The surface we are looking at belongs to dihydrodipicolinate reductase from Rhodobacterales. On one side, a helix and its neighbouring strands offer a largely nonpolar patch. Beside it lies more polar ground, where an arginine-bearing loop meets the acidic end of the chain. A nanobody covers both.

Here is the target: MKLSGFLKALAVGITLTVPAMAQQVGRITSEEVFRAYALNRLWLADGGQVEIFADGRLRADWGGRILNAQWQWDAQRQMMCREGDFDGAARPYECQIISLTETGMSISRFEGRGPTFRFVEAVE

And here is the starting nanobody: QVQLVESGGGLVQAGDSLRLSCAASGRPSKYDMFGWFRQALGKEREFVAVIFWEVDVPYYTDSVKGRFTISRDNAKNTVYLQMNSLKPEDTAVYYCARRGGPPGRRRRPGGSYNYWGQGTQVTVSS

Predicted complex (target, then binder):
Amino acid sequence: MKLSGFLKALAVGITLTVPAMAQQVGRITSEEVFRAYALNRLWLADGGQVEIFADGRLRADWGGRILNAQWQWDAQRQMMCREGDFDGAARPYECQIISLTETGMSISRFEGRGPTFRFVEAVE
Amino acid sequence: QVQLVESGGGLVQAGDSLRLSCAASGRPSKYDMFGWFRQALGKEREFVAVIFWEVDVPYYTDSVKGRFTISRDNAKNTVYLQMNSLKPEDTAVYYCARRGGPPGRRRRPGGSYNYWGQGTQVTVSS
């Protein structure tokens, strides 16, 4: 099992302060809240960024690998769902849980069964 | 040019109620978001509640659920925090915050709120 980048830095004698993880405020369960909160903003994560556009486009950049997708809101699932292309490979239709956090937003893949990515809104 | 003016703070006893107001200069857009934060002496500022200007779906930190209610009055460009069953632990400076205007152009983490009021003191004695 490989250590994370923070643990590797500790192994070379450099002490890094790990930022506290933002706490969940609540799951976004309606399209109106999702549109009001998440759209047309630049969202920053460790190693990447995402923009979700009101016209149905979603673009993410993960270390130079580009996701270009179309999104829609699924009211029965209370999830944002998207389908597209990641770095030249098809990225199938997938629904994701979107939540407010104290500092931004989180996205949990595979209907919450997959990894969670945490974002902070870009500022000037 | 956007300004937020909090009012309604004061000294109350445990169990009392208090209503805070946050008057916004300038008309909010439908995508604007307003939050209440608080900072007790010697502690970090913490999230209390948030509401969206056009979508009446509030969110609360766990310690205030069931006691505090955030609301807004579109005609007055004002956001409220109704605080019931106050406890000494609620003692803090309360700040109104607003996310409005275009998104940031720089790639640095910061948080969503780009306008802050000066704060209003709430003190709850036993």
């Amino acid at each position: 099992m490989k250590l994370s980048g923070f643990l590797k830095a500790l192994a070379v004698g450099i002490t890094l302060t790990v930022p506290a993880m933002a706490q969940q405020v609540g799951r976004i369960t309606s399209e109106e809240v999702f549109r009001a909160y998440a759209l047309n903003r630049l969202w920053l994560a460790d190693g990447g960024q995402v923009e979700i556009f009101a016209d149905g486009r979603l673009r993410a950049d993960w270390g130079g690998r580009i996701l270009n997708a179309q999104w829609q809101w699924d009211a029965q699932r209370q999830m944002m769902c998207r389908e597209g292309d990641f770095d030249g490979a098809a990225r199938p239709y997938e629904c994701q849980i979107i939540s407010l956090t104290e500092t931004g937003m989180s996205i949990s893949r595979f209907e919450g069964r997959g990894p969670t990515f945490r974002f902070v809104e870009a500022v000037e | 040019q956007v300004q937020l003016v909090e009012s309604g703070g004061g000294l109350v006893q445990a169990g009392d109620s208090l209503r805070l107001s946050c008057a916004a200069s300038g008309r909010p857009s439908k995508y604007d978001m307003f939050g209440w934060f608080r900072q007790a002496l010697g502690k970090e500022r913490e999230f209390v509640a948030v509401i969206f200007w056009e979508v009446d779906v509030p969110y609360y930190t766990d310690s205030v659920k069931g006691r505090f209610t955030i609301s807004r009055d579109n005609a007055k460009n004002t956001v409220y925090l109704q605080m019931n069953s106050l406890k000494p632990e609620d003692t803090a400076v309360y700040y109104c915050a607003r996310r409005g205007g275009p998104p940031g152009r720089r790639r640095r983490p910061g948080g969503s709120y780009n306008y802050w009021g000066q704060g209003t003191q709430v003190t709850v004695s036993s």

Every complex here is a computed model, and every binding outcome a prediction rather than a measurement. Residues are numbered sequentially along each chain, without an antibody numbering scheme. Each candidate is made from the running best and compared with it, beginning with the starting nanobody.

We begin with F52V and R108Y. On this prediction, the pair would make binding much weaker. In the binder's CDR2, F52 rests against target V33, A36 and Y37, whereas valine only grazes the first two. In CDR3, tyrosine at 108 keeps the arginine's contact with target V123. Elsewhere, binder Y59 loses its hydrogen bond to the backbone of target R27. This candidate alone cannot divide the blame.

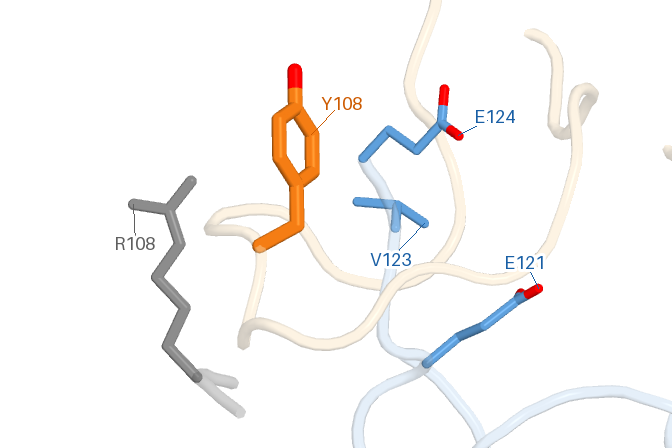
R108Y near target E121, V123 and E124, with the old binder laid onto the new pose, the old side chain gray, the new one orange and target residues blue. Throughout, dashed lines are the polar contacts of just the one model drawn; the text follows the consensus of the predictions, so the two can differ.

If F52V alone is engineered into this binder, the target is expected to find it a looser partner. Valine just brushes target A36, the pose shifts, and binder Y59 again loses its hydrogen bond. The likely reason is reach: valine is nonpolar, but cannot span the helix as a phenyl ring does.

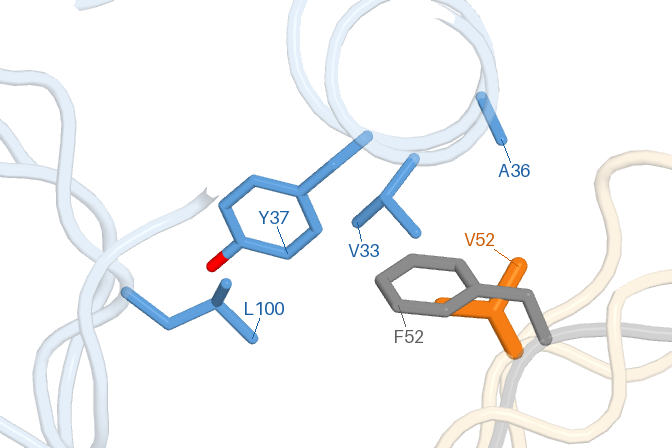
F52V beside target V33, A36, Y37 and L100.

The binder is altered by G104Y and R106L, both in CDR3. Its predicted grip is thereby loosened. Tyrosine, for all its bulk, only skims the target, as glycine did. Leucine lies against target V123 and E124, but the backbone hydrogen bond between position 106 and V123 is gone. Perhaps this acidic end suits leucine less than arginine, or the loop misses glycine's flexibility.

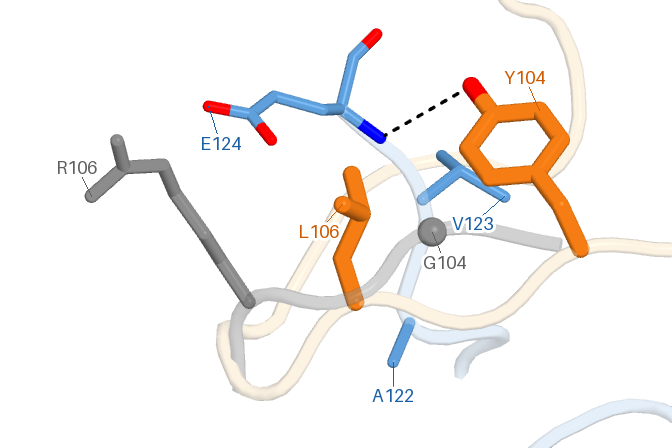
G104Y and R106L with target A122, V123 and E124.

On this prediction, Y31L with Y59V would make binding far weaker. Binder Y59, in CDR2, covers target V25, G26, V33 and L100 while bonding to the R27 backbone. Valine retains only L100, and the pose moves. In CDR1, position 31 gives up only faint contacts, so 59 is the likelier cause.

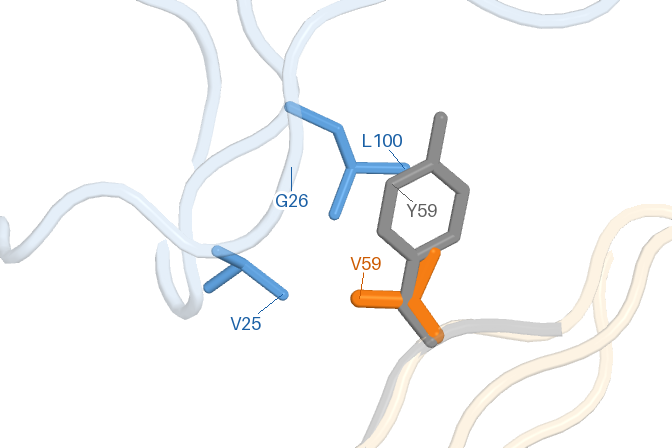
Y59V near target V25, G26 and L100, with the old binder laid onto the new pose.

If Y31N and F52M are built in, the target is predicted to find the binder a much looser partner. The edits replace a tyrosine that grazes target A36 and R41, and trade the ring on the helix for a flexible chain. The model cannot place this candidate reliably, so we have no new contacts to interpret.

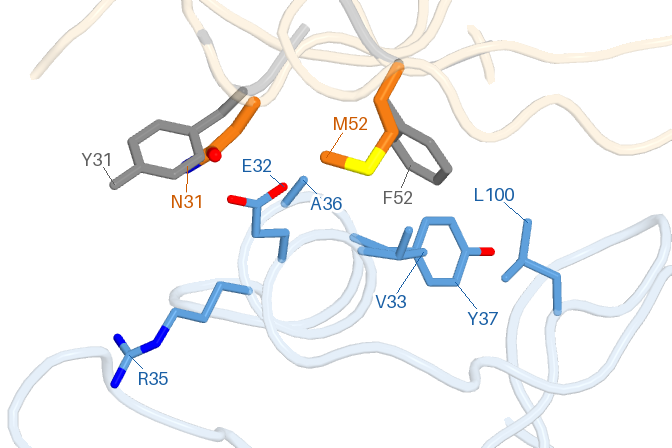
F52M and Y31N laid onto the earlier pose, near target V33, R35, A36 and Y37.

Now the binder takes Y59I and G111D, and its modelled grip loosens. Isoleucine meets target G26 and I28, but has no hydroxyl to offer the R27 backbone. Aspartate at 111, in CDR3, hardly reaches the target, and binder R106 loses its backbone bond to target V123. Either missing bond could contribute.

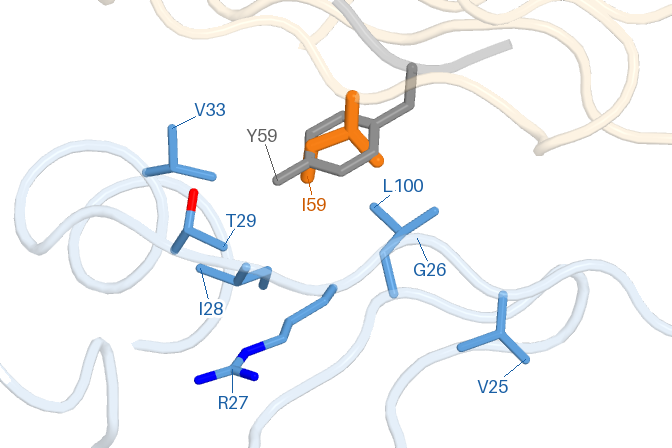
Y59I among target V25, G26, R27, I28 and L100.

Y59S together with P109K would, on this prediction, make binding far weaker. Serine keeps a hydroxyl, but presumably lacks the length to stand in for tyrosine. The CDR3 proline only brushes target L44, V120 and V123, though it may shape the loop. With no trustworthy pose, both ideas remain conjecture.

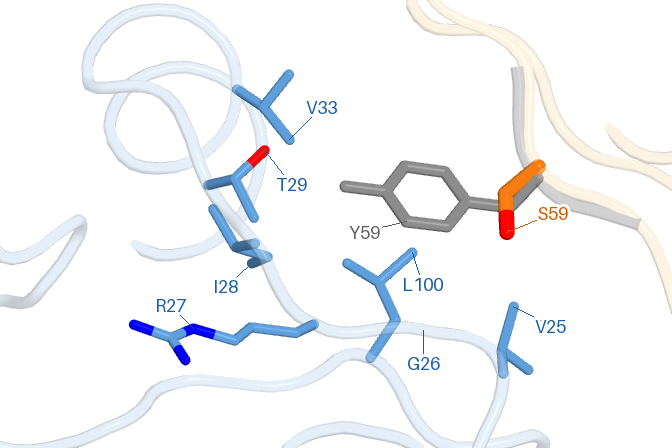
Y59S laid onto the earlier pose, near target V25, G26, R27 and L100.

If V55I is engineered into CDR2, the target is expected to find a tighter partner. Valine sits against target E32, and isoleucine keeps that contact while extending to V33. Binder Y31 also settles against target A36. One extra carbon seems to fill out the fit along the helix, and this candidate becomes the running best.

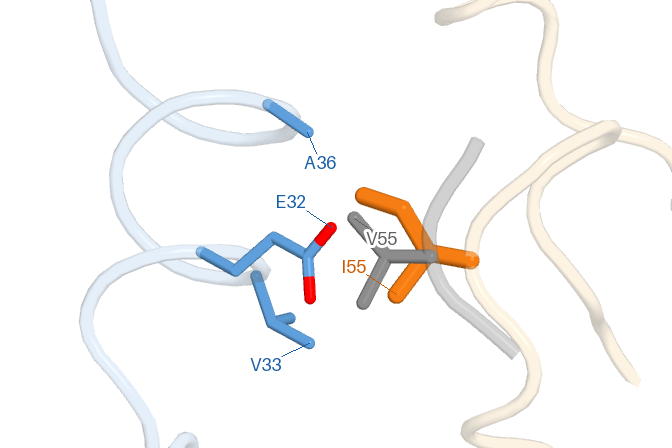
V55I beside target E32, V33 and A36.

The binder, now carrying I55, is altered by R99S. Its predicted grip is greatly loosened. This CDR3 arginine hydrogen-bonds to the backbone of target A36 and Y37, lies against Y37 and R41, and forms a salt bridge with E121. Serine holds none of these. The pose shifts, and binder P103 and R107 lose contacts too. Apparently the arginine's interactions outweigh any repulsion from target R41.

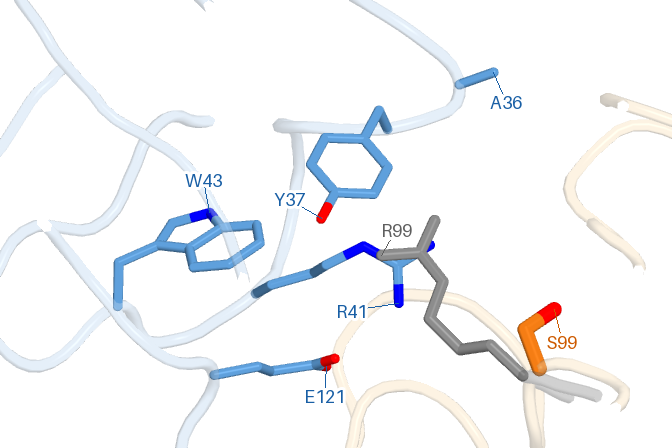
R99S with target A36, Y37, R41, W43 and E121.

On this prediction, Y31D with P103R would make binding stronger. Aspartate keeps the tyrosine's contact with target A36. In CDR3, arginine only grazes target N40 and E124, where proline pressed on N40 and R41. The gains appear nearby: binder G100 bonds through its backbone to target R41, binder P102 leans on that same arginine, and binder G110 forms a backbone bond with target E121, although R99 loses its bond to target A36. The loop may be settling more favorably, but neither edit can claim the credit alone. Both join the running best.

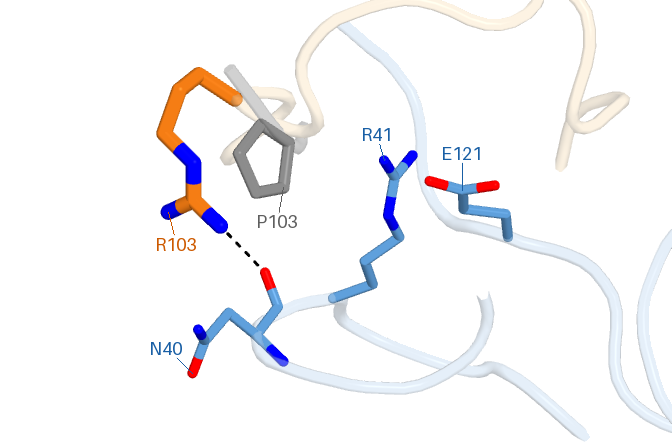
P103R near target N40, R41 and E121.

If Y59I and G101S are introduced, the target is predicted to find a far looser partner. Isoleucine contacts target G26, I28 and L100, giving up V25 and the R27 hydrogen bond. Serine in CDR3 skims target R41, as glycine did. New framework contacts, including a salt bridge from binder R45 to target E102, apparently cannot make up for the losses.

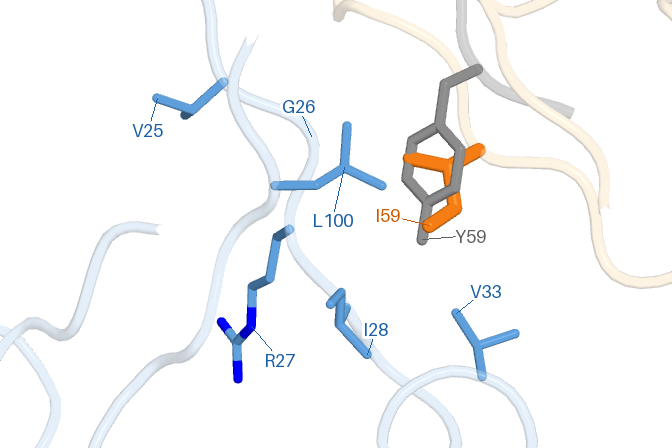
Y59I with target V25, G26, R27, I28, V33 and L100.

The binder is altered by V57I and R99E. Its computed grip is sharply loosened. In CDR2, V57 had rested on target V33, and no dependable pose shows what either replacement does. Glutamate at 99 would put a negative charge where arginine paired with target E121, a plausible penalty, though the edits are not separated.

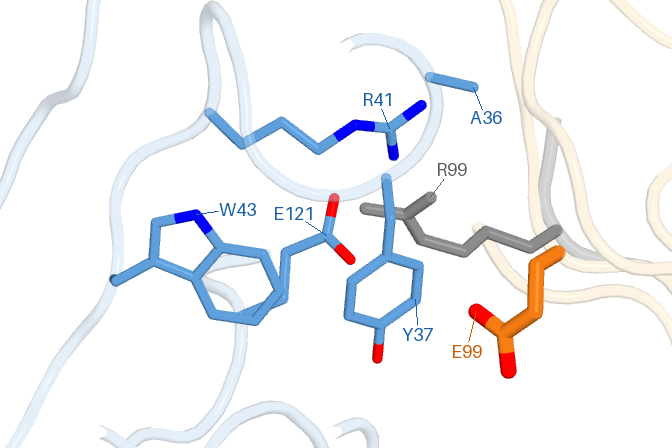
R99E laid onto the earlier pose, near target Y37, R41 and E121.

On this prediction, G111S would leave binding about the same. Glycine lightly touches target T103, E121 and V123, and serine only V123. Binder R107 loses its hydrogen bond to target Q49 at little apparent cost. The running best keeps its glycine.

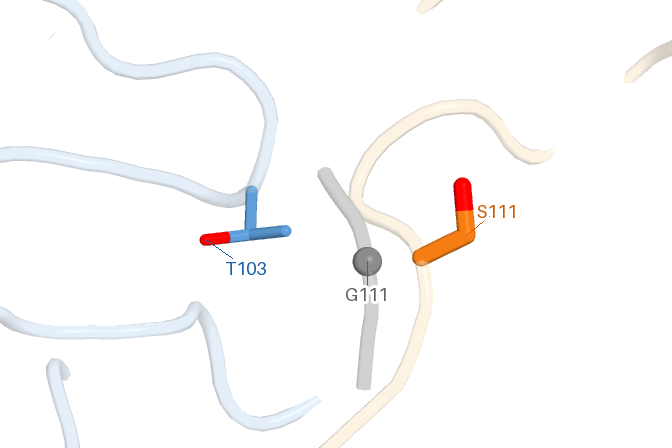
G111S beside target T103.

If R99Q goes into this binder, the target is expected to find it a much looser partner. No reliable pose emerges. Glutamine can donate hydrogen bonds, but is shorter than arginine and neutral, suggesting that this site needs the reach to target Y37, the charge to pair with E121, or both.

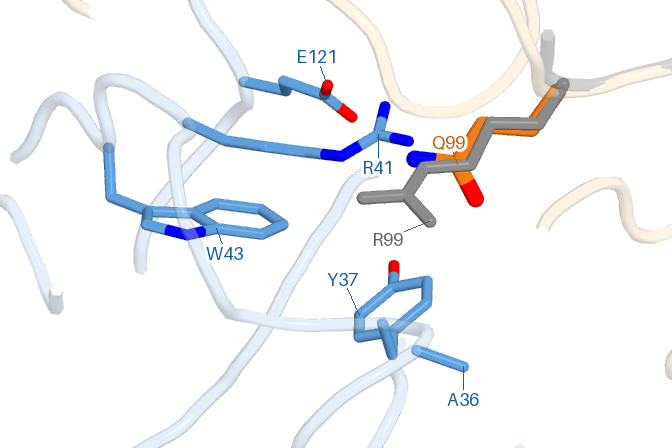
R99Q laid onto the earlier pose, near target Y37, R41 and E121.

The binder is altered by P58T and R106N. Its predicted grip is thereby tightened. Neither proline nor threonine at 58, in CDR2, makes lasting contact with the target. Asparagine at 106 rests on target E124, as arginine did, while binder D31 loses its packing against target A36. These contacts do not explain the gain. Both edits are carried forward.

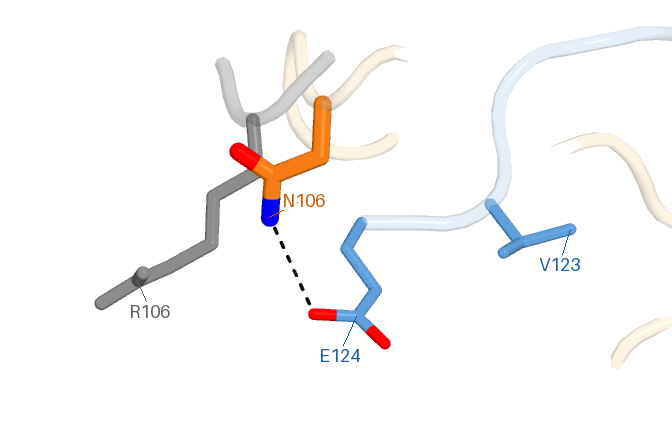
R106N beside target V123 and E124.

That candidate is the overall best. It carries Y31D, V55I, P58T, P103R and R106N, has a confidently modelled interface, and is predicted to bind far better than the start.

Its sequence is: QVQLVESGGGLVQAGDSLRLSCAASGRPSKDDMFGWFRQALGKEREFVAVIFWEIDVTYYTDSVKGRFTISRDNAKNTVYLQMNSLKPEDTAVYYCARRGGPRGRNRRPGGSYNYWGQGTQVTVSS

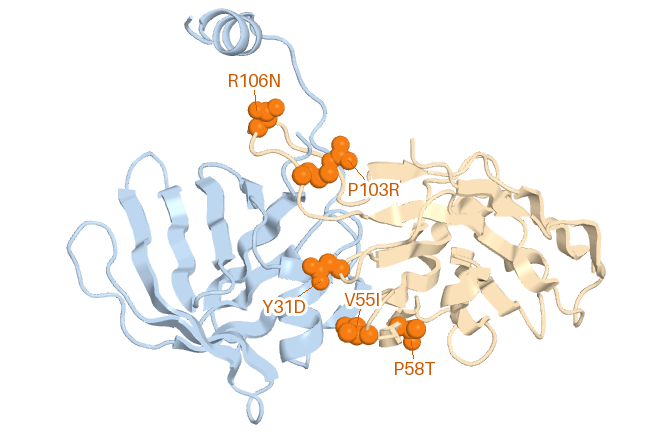
The whole final complex, with the target pale blue, the binder pale orange and side chains that differ from the start as orange spheres.

So what does this target want from a binder? Over the nonpolar patch, the predictions favor side chains with enough reach: phenylalanine at binder position 52 across the helix, and isoleucine at 55 against target E32 and V33, with binder M33, F47 and V57 alongside. They favor tyrosine at 59, which combines broad packing with a bond to the target backbone. Every candidate replacing it fares worse, although each also carries another edit.

On the polar side, they favor arginine at binder position 99, linking target Y37 and E121, and a CDR3 whose backbone can bond to target R41 and the end of the chain. Binder D31 with R103, and T58 with N106, are supported only as pairs. What the predictions counsel against is trading the aromatic rings at 52 and 59 for smaller side chains, and shortening, neutralizing or reversing the charge of the arginine at 99.